Designing a minibinder against Legionella cytosine deaminase

A leucine on the surface of a helix, surrounded mostly by polar and charged side chains, is the most distinctive residue of this site on Legionella cytosine deaminase. The binder is a 92-residue helical miniprotein. All structures here are models, and the effects on binding are predicted by evaluating their interfaces, with nothing measured.

Target: MSVPHQRYLEEAIKEARQSLAQGGIPIGAVLVYQNRIIGRGHNQRVQKGSAIFHAEMDALENAGRQQAQVYEQSILYTTLSPCAMCSGAILLYKIPYVVIGENQTFMGEESLLTSHGVKLEVLQNKECISMMRHFITQNSKLWSEDIGE

Starting binder: DIIDELMARLIEIILQQVQVVLNSDDNDDDAEEEFQELGLQAFNIANEIYDILEDDDDDDDDDDDEEEADLVLFFAYDVNFILQDKFREARQ

The predicted pose of the binder on its target:
Amino acid sequence: MSVPHQRYLEEAIKEARQSLAQGGIPIGAVLVYQNRIIGRGHNQRVQKGSAIFHAEMDALENAGRQQAQVYEQSILYTTLSPCAMCSGAILLYKIPYVVIGENQTFMGEESLLTSHGVKLEVLQNKECISMMRHFITQNSKLWSEDIGE
Amino acid sequence: DIIDELMARLIEIILQQVQVVLNSDDNDDDAEEEFQELGLQAFNIANEIYDILEDDDDDDDDDDDEEEADLVLFFAYDVNFILQDKFREARQ
């Protein structure tokens, strides 16, 4: 069944905008099950001092404790290509489908995900690219920190 | 026109953020929440302007409209960066 990916990516983008307004890294994510958002989040490195809560991890945490079949029937929307940590969570819970806003400013573990049968769709959304590119230019040390560099 | 109205609203929101910075004291949690909410409103308005400029139907000329639309977003991002810095200074 075809899902209107732009609509749910826009919800992830709203999370990214909120993060930026809070002074944080503008990456957002939503977890969608049966055409409902069951978790949403954004990068929390600045807001919560978190080393772990990237947008995808925050969305999964806010979805709360779910049975395996919920994850296995979910689609994850994220504004940026998922890093190694978040890709590990995607594989652990067997999330079958990830929609990515852009992979121009950062390329995550897309090859690892596809090699394990995860369907990926990269939309190359201009707002996602522009927001991250601008952020990285102004906050290069913070961004390096968030990706272990 | 609608873009002129949205630009006026964007500038008004930014001026309200400036006022929050000028009036804030240290450890004012209400000011921080108000500052962040105004920042989000500014991004939402800037993106509304962006969407209008991006949706303008110039047949095969997407360069000028995309650059103009990007400038509105960059303006909002730059203002946010500056005001975030000044807000932190005011609260020290």

That leucine is the target's L20. On the binder's second helix, F43 rests against target L20 and A21, L40 against R17, and Q36 against Q22, while N47 hydrogen-bonds to E127 and E54 pairs with K126. On the third helix, Y77 lies across target L20, M131 and H134, D78 hydrogen-bonds to H134 and Q138, and N80 and Q84 bond to the backbone of L20 and A21. Each round applies swaps to the running best, which is initially this design.

Round 1, F43H/D70E/Y77L/F81M: predicted binding deteriorates sharply versus the running best. The model cannot place this variant reliably. Binder F43 and Y77 both covered target L20, F81 leaned on Q138, and D70 only grazed S130. A more polar ring at 43 and a smaller side chain at 77 could uncover the hydrophobic patch, but no single swap can be blamed.

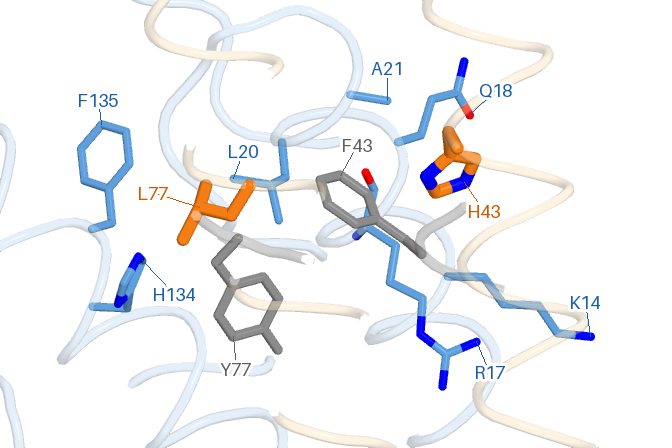
Binder Y77L and F43H near target R17, L20, A21 and H134, with old side chains gray, new ones orange and target residues blue. These views use one predicted model apiece and draw its polar contacts as dashes; some don't hold up in repeat predictions, and the text doesn't count them.

Round 2 is F43D. Per the model, binding moves far downward relative to the running best. Again there is no dependable pose. Aspartate replaces the ring on target L20 and A21 with a short, charged group, which probably loses the packing and is costly to bury against nonpolar side chains.

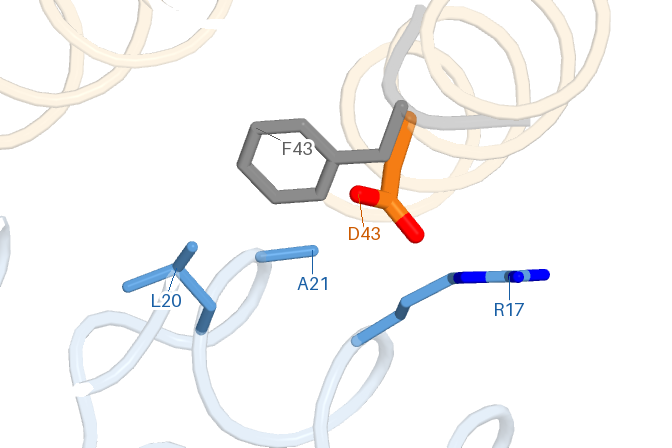
Binder F43D, overlaid on the earlier pose, with target R17, L20 and A21.

As for F43L in round 3, the binder ends up binding better in the prediction. Leucine touches the same target residues, L20 and A21, so the gain may come from a closer fit of its smaller hydrophobic side chain. Elsewhere, binder Q84 settles against target G23, and N47 loses its hydrogen bond to E127. F43L is carried forward.

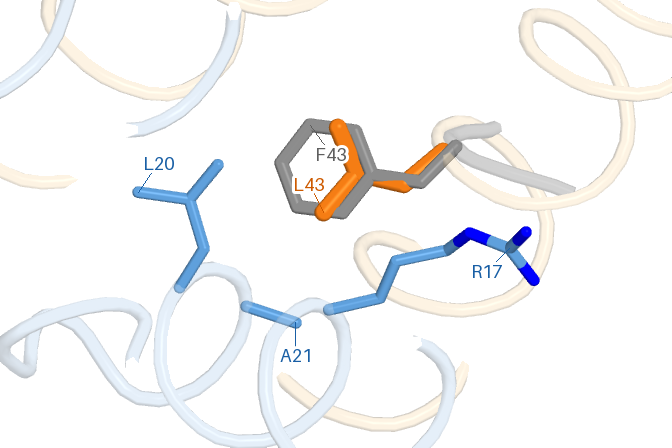
Binder F43L beside target R17, L20 and A21.

Round 4, G39R/E66Q/Y77K/F81L: modelled binding falls steeply versus the running best. No trustworthy complex emerges. Binder Y77 had spanned target L20, S130, M131 and H134, and lysine puts a charge on that largely nonpolar surface. Arginine at 39 also adds bulk where glycine skimmed target A21. Either could hurt, though neither is separated from the swaps at 66 and 81, near target K126 and Q138.

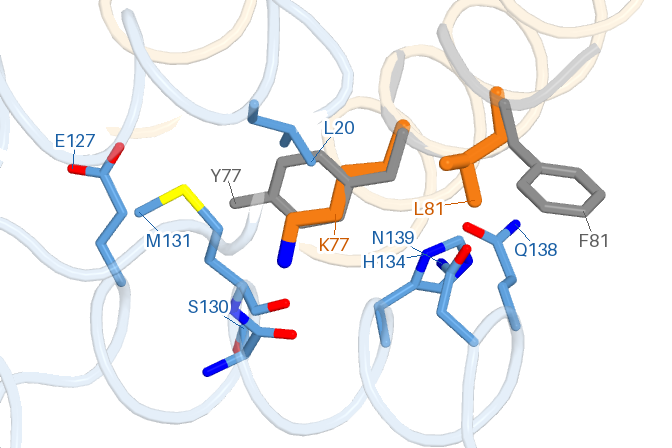
Binder Y77K and F81L, overlaid on the earlier pose, near target L20, M131, H134 and Q138.

After E54L in round 5, computed binding moves neither up nor down relative to the running best. Binder E54 formed a salt bridge with target K126, and leucine finds no lasting partner. The bridge seems to add little, as is common for ion pairs exposed to water. E54 stays.

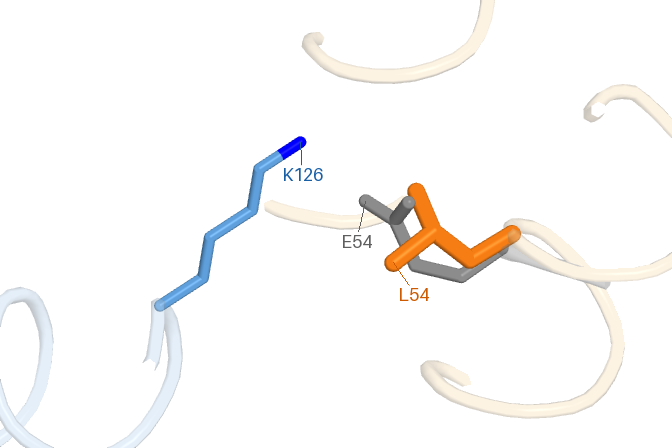
Binder E54L with target K126.

With D70Y in round 6, the binder is predicted to end up binding far worse. D70 had no persistent contact with the target, yet the tyrosine variant cannot be docked with confidence. The contacts do not explain this, and the swap is dropped.

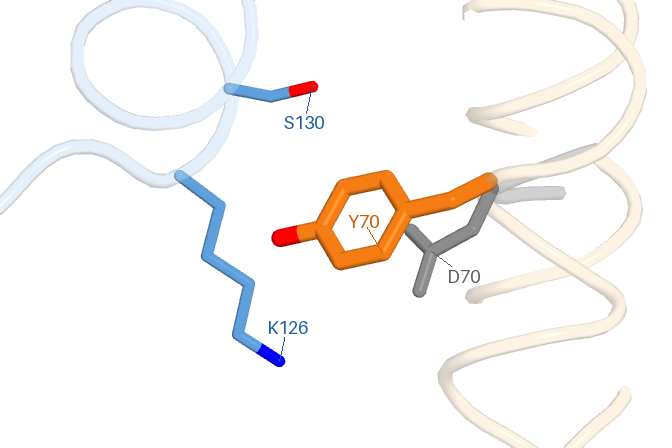
Binder D70Y near target K126 and S130.

Round 7, E54K: predicted binding holds steady versus the running best. The salt bridge to target K126 disappears again, and the new lysine makes no consistent contact. Since even a charge reversal is tolerated, position 54 probably has room to turn toward solvent. The running best is unchanged.

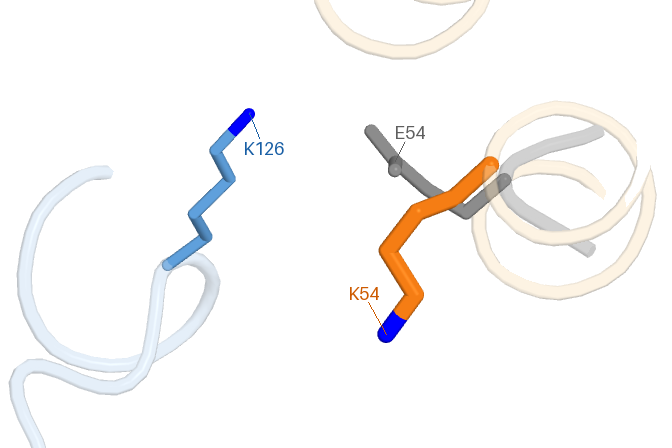
Binder E54K with target K126.

Round 8 is L43V. Per the model, binding drops far below the running best. Leucine's packing on target L20 and A21 gives way to an uncertain pose. Valine is hydrophobic too, but it is shorter, branches next to the backbone and is less comfortable in a helix. Position 43 apparently needs reach as well as a nonpolar surface.

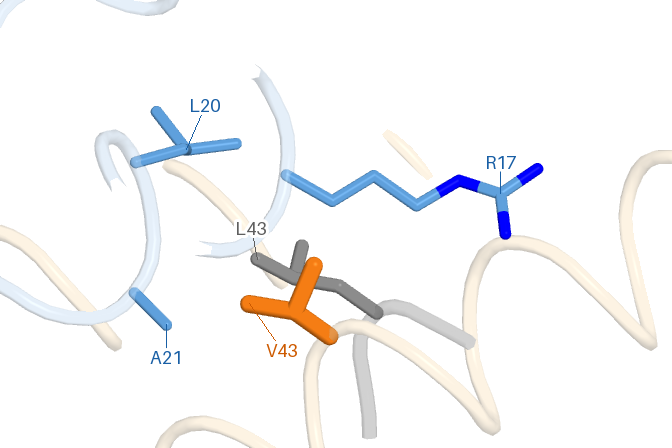
Binder L43V beside target R17, L20 and A21.

As for Q36K in round 9, the binder ends up with weaker predicted binding. Both side chains lie against target Q22, so the contacts offer no clear reason. A neutral amide may simply suit that glutamine better than a positive charge does. Q36 is kept.

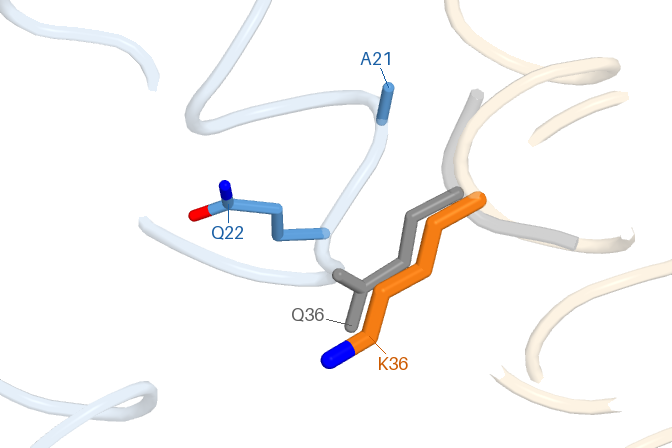
Binder Q36K near target A21 and Q22.

Round 10, E66F/D78N/N80T/Q84R: computed binding deteriorates greatly versus the running best. The variant has no reliable placement. Binder E66 only brushed target K126, but D78 hydrogen-bonded to H134 and Q138, N80 to the L20 backbone, and Q84 to the A21 backbone. Such bonds depend on side-chain length and direction, so disturbing them together is a plausible cause, with individual shares unknown.

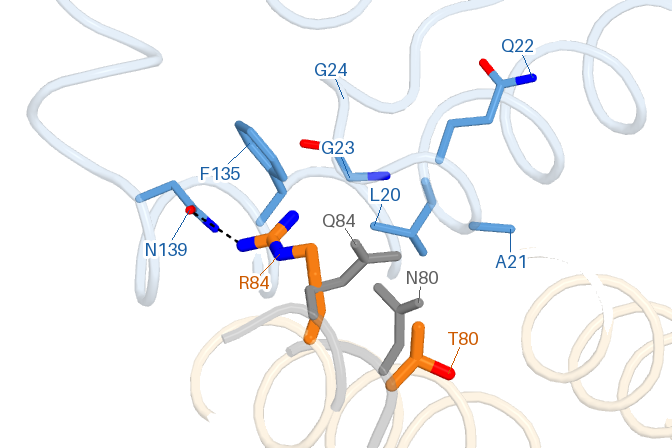
Binder Q84R and N80T near target L20, A21, Q22 and G23.

Round 11 is N47G. Per the model, binding moves upward relative to the running best. Asparagine pressed against target R17 and E127, whereas glycine hardly reaches them. Binder L43 now also packs against R17, suggesting that removing the side chain lets the helix sit closer. The gain comes despite binder D51 approaching the like-charged target E10 and E127, and Q84 losing its packing on G23. N47G joins F43L in the running best.

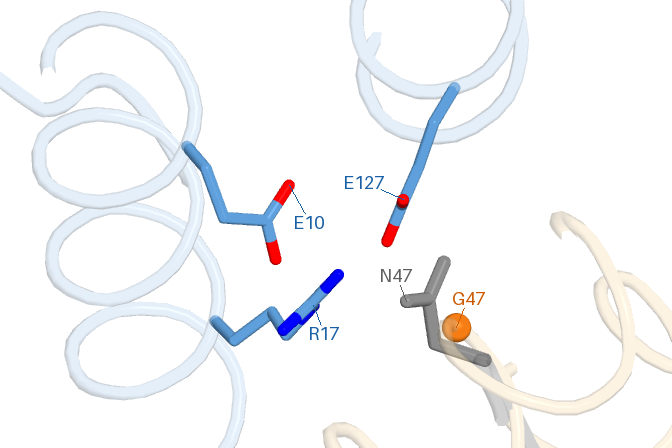
Binder N47G with target E10, R17 and E127.

With E66L in round 12, the binder is expected to bind about as well as before. In the current model, binder E66 forms a salt bridge with target K126, while leucine makes only glancing contact. As at 54, a single ion pair with this lysine looks dispensable. The swap is not adopted.

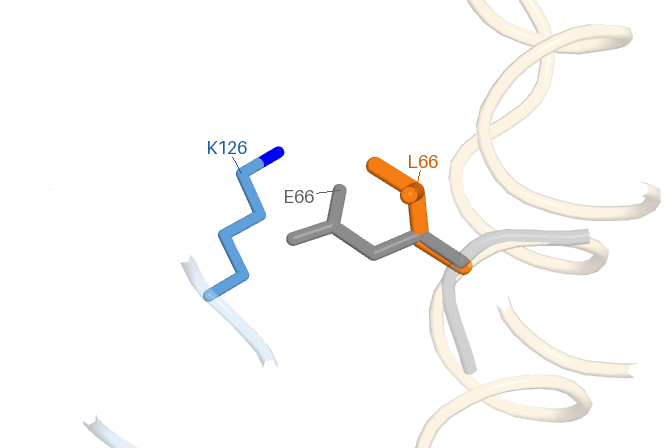
Binder E66L with target K126.

Round 13, D70Y: modelled binding holds steady versus the running best. Aspartate grazed target S130, and tyrosine rests against K126 without a net benefit, so D70 remains. The same swap fared far worse in round 6, and the two backgrounds differ only by N47G. The glycine may help the interface accommodate the ring, or the earlier prediction may have been fragile.

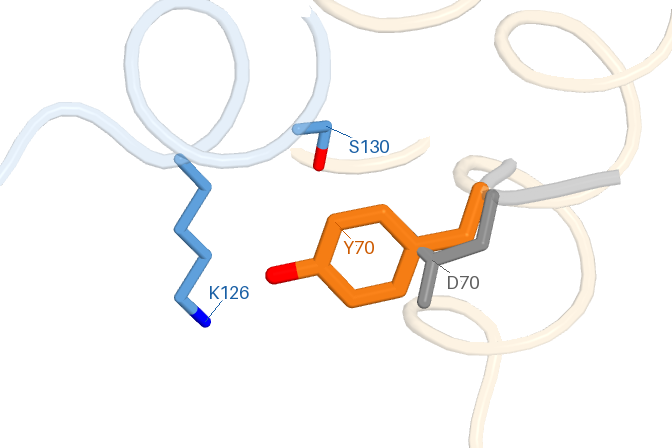
Binder D70Y with target K126 and S130.

After Q84L in round 14, predicted binding moves downward relative to the running best. Binder Q84 was hydrogen-bonding to the backbone of target L20, A21 and G23, where a helix ends in a loop. Leucine cannot make those bonds and only skims A21, Q22 and G23. Packing also shifts elsewhere, with binder Y50 and F74 gaining contacts and L73 and Y77 losing some, but the missing hydrogen bonds are the likeliest cause. Q84 stays.

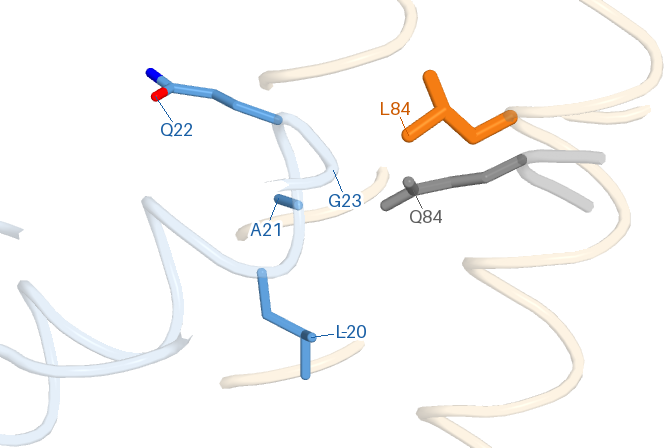
Binder Q84L beside target L20, A21, Q22 and G23.

As for L40T/N44Y/Y50W/D70Q in round 15, the binder ends up binding far worse in the model. Its position on the target becomes uncertain. Binder L40 had packed against target R17 and Q18, N44 hydrogen-bonded to R17, Y50 leaned on K126, and D70 brushed S130. Shrinking 40 while enlarging 44 could spoil the fit around the arginine, though the other swaps may contribute.

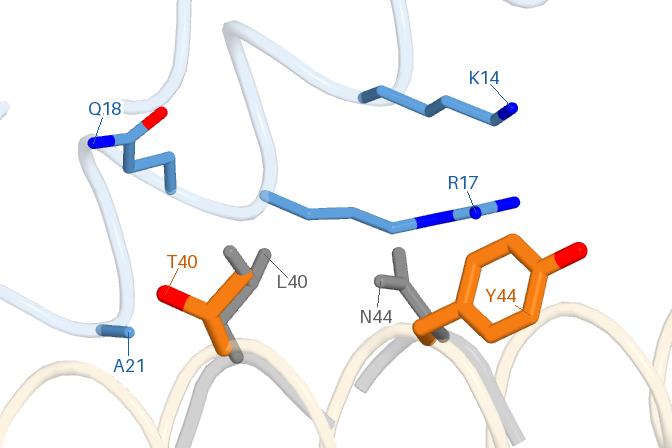
Binder L40T and N44Y near target K14, R17, Q18 and A21.

Round 16, N44D/Y50F/D70Y/F81N: predicted binding improves over the running best. At binder position 44, a hydrogen bond to target R17 becomes a salt bridge, with little change in side-chain size. F50 keeps the packing on target K126 and adds E127, Y70 rests on S130, and N81 retains only light contact with H134 and Q138, where F81 had packed against Q138. The new charge pair is chemically appealing, but it was never tried alone, and D70Y by itself made little difference on this background. The credit belongs to the set, and all four swaps are carried forward.

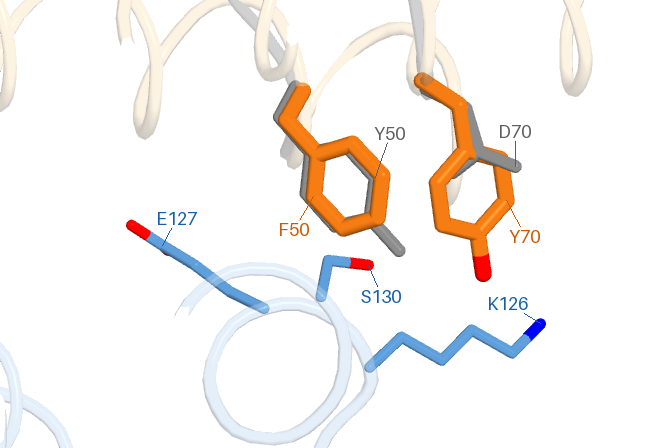
Binder Y50F and D70Y with target K126, E127 and S130.

Round 17 is L43F/E54D/D78E/Q84K. Per the model, binding moves far downward relative to the running best. Binder F43 still touches target R17, L20 and A21, D54 still pairs with K126, and E78 still bonds to H134. However, K84 loses glutamine's bond to the A21 backbone and only grazes G23. Binder N80 loses both its bond and its packing with L20, and F50 leaves E127, while Q36 and Y70 pick up contacts with A21 and K126. The lost backbone bonds and the bulkier residue at 43 fit the earlier rounds as explanations, but neither is isolated here.

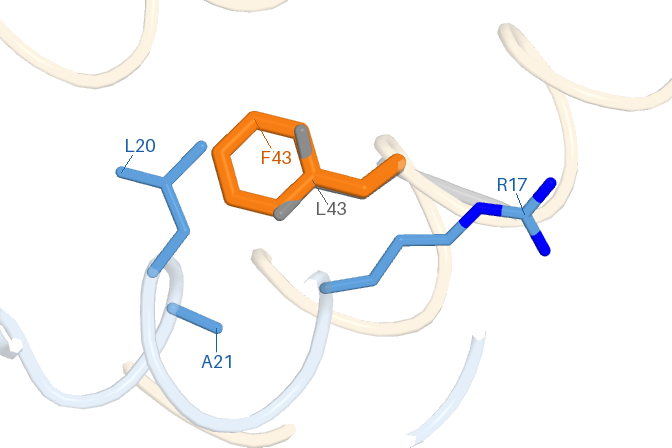
Binder L43F beside target R17, L20 and A21.

The best design overall is the one from round 16, carrying F43L/N44D/N47G/Y50F/D70Y/F81N. It is predicted to bind far better than the start, and the model is confident in its interface.

Final binder: DIIDELMARLIEIILQQVQVVLNSDDNDDDAEEEFQELGLQALDIAGEIFDILEDDDDDDDDDDDEEEAYLVLFFAYDVNNILQDKFREARQ

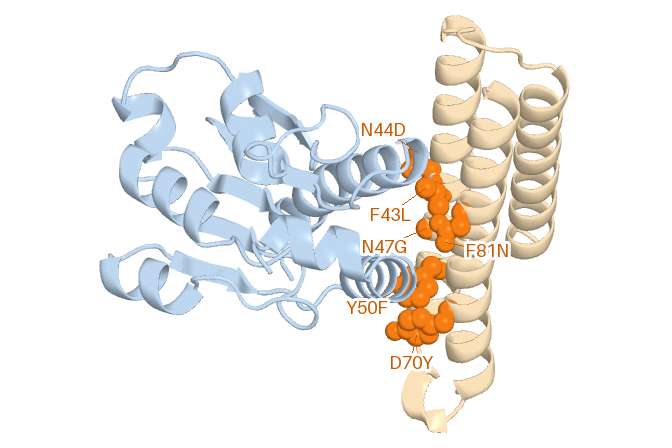
The final complex, with the target pale blue, the binder pale orange and side chains that differ from the start as orange spheres.

For this target, the predictions favor a well-fitted hydrophobic cover over L20 and A21, bordered by hydrogen bonds to their backbone. Binder position 43 does best with leucine, phenylalanine is second, and valine and aspartate should be avoided. Y77 covers target L20, M131 and H134 and is worth keeping, although it was only changed alongside other residues. Glutamine is preferred to leucine at 84 and to lysine at 36. N80 and D78 supply further hydrogen bonds, with support only from combined swaps.

Around target R17, the models favor glycine over asparagine at binder position 47, with L40 and L43 packing on the arginine and D44 pairing with it. D44, F50, Y70 and N81 are supported as a group. The acids at 54 and 66, facing target K126, can each be replaced with little predicted effect. The main things to avoid are a short or charged side chain at 43 and swaps that break the hydrogen bonds to the target backbone from L20 to G23.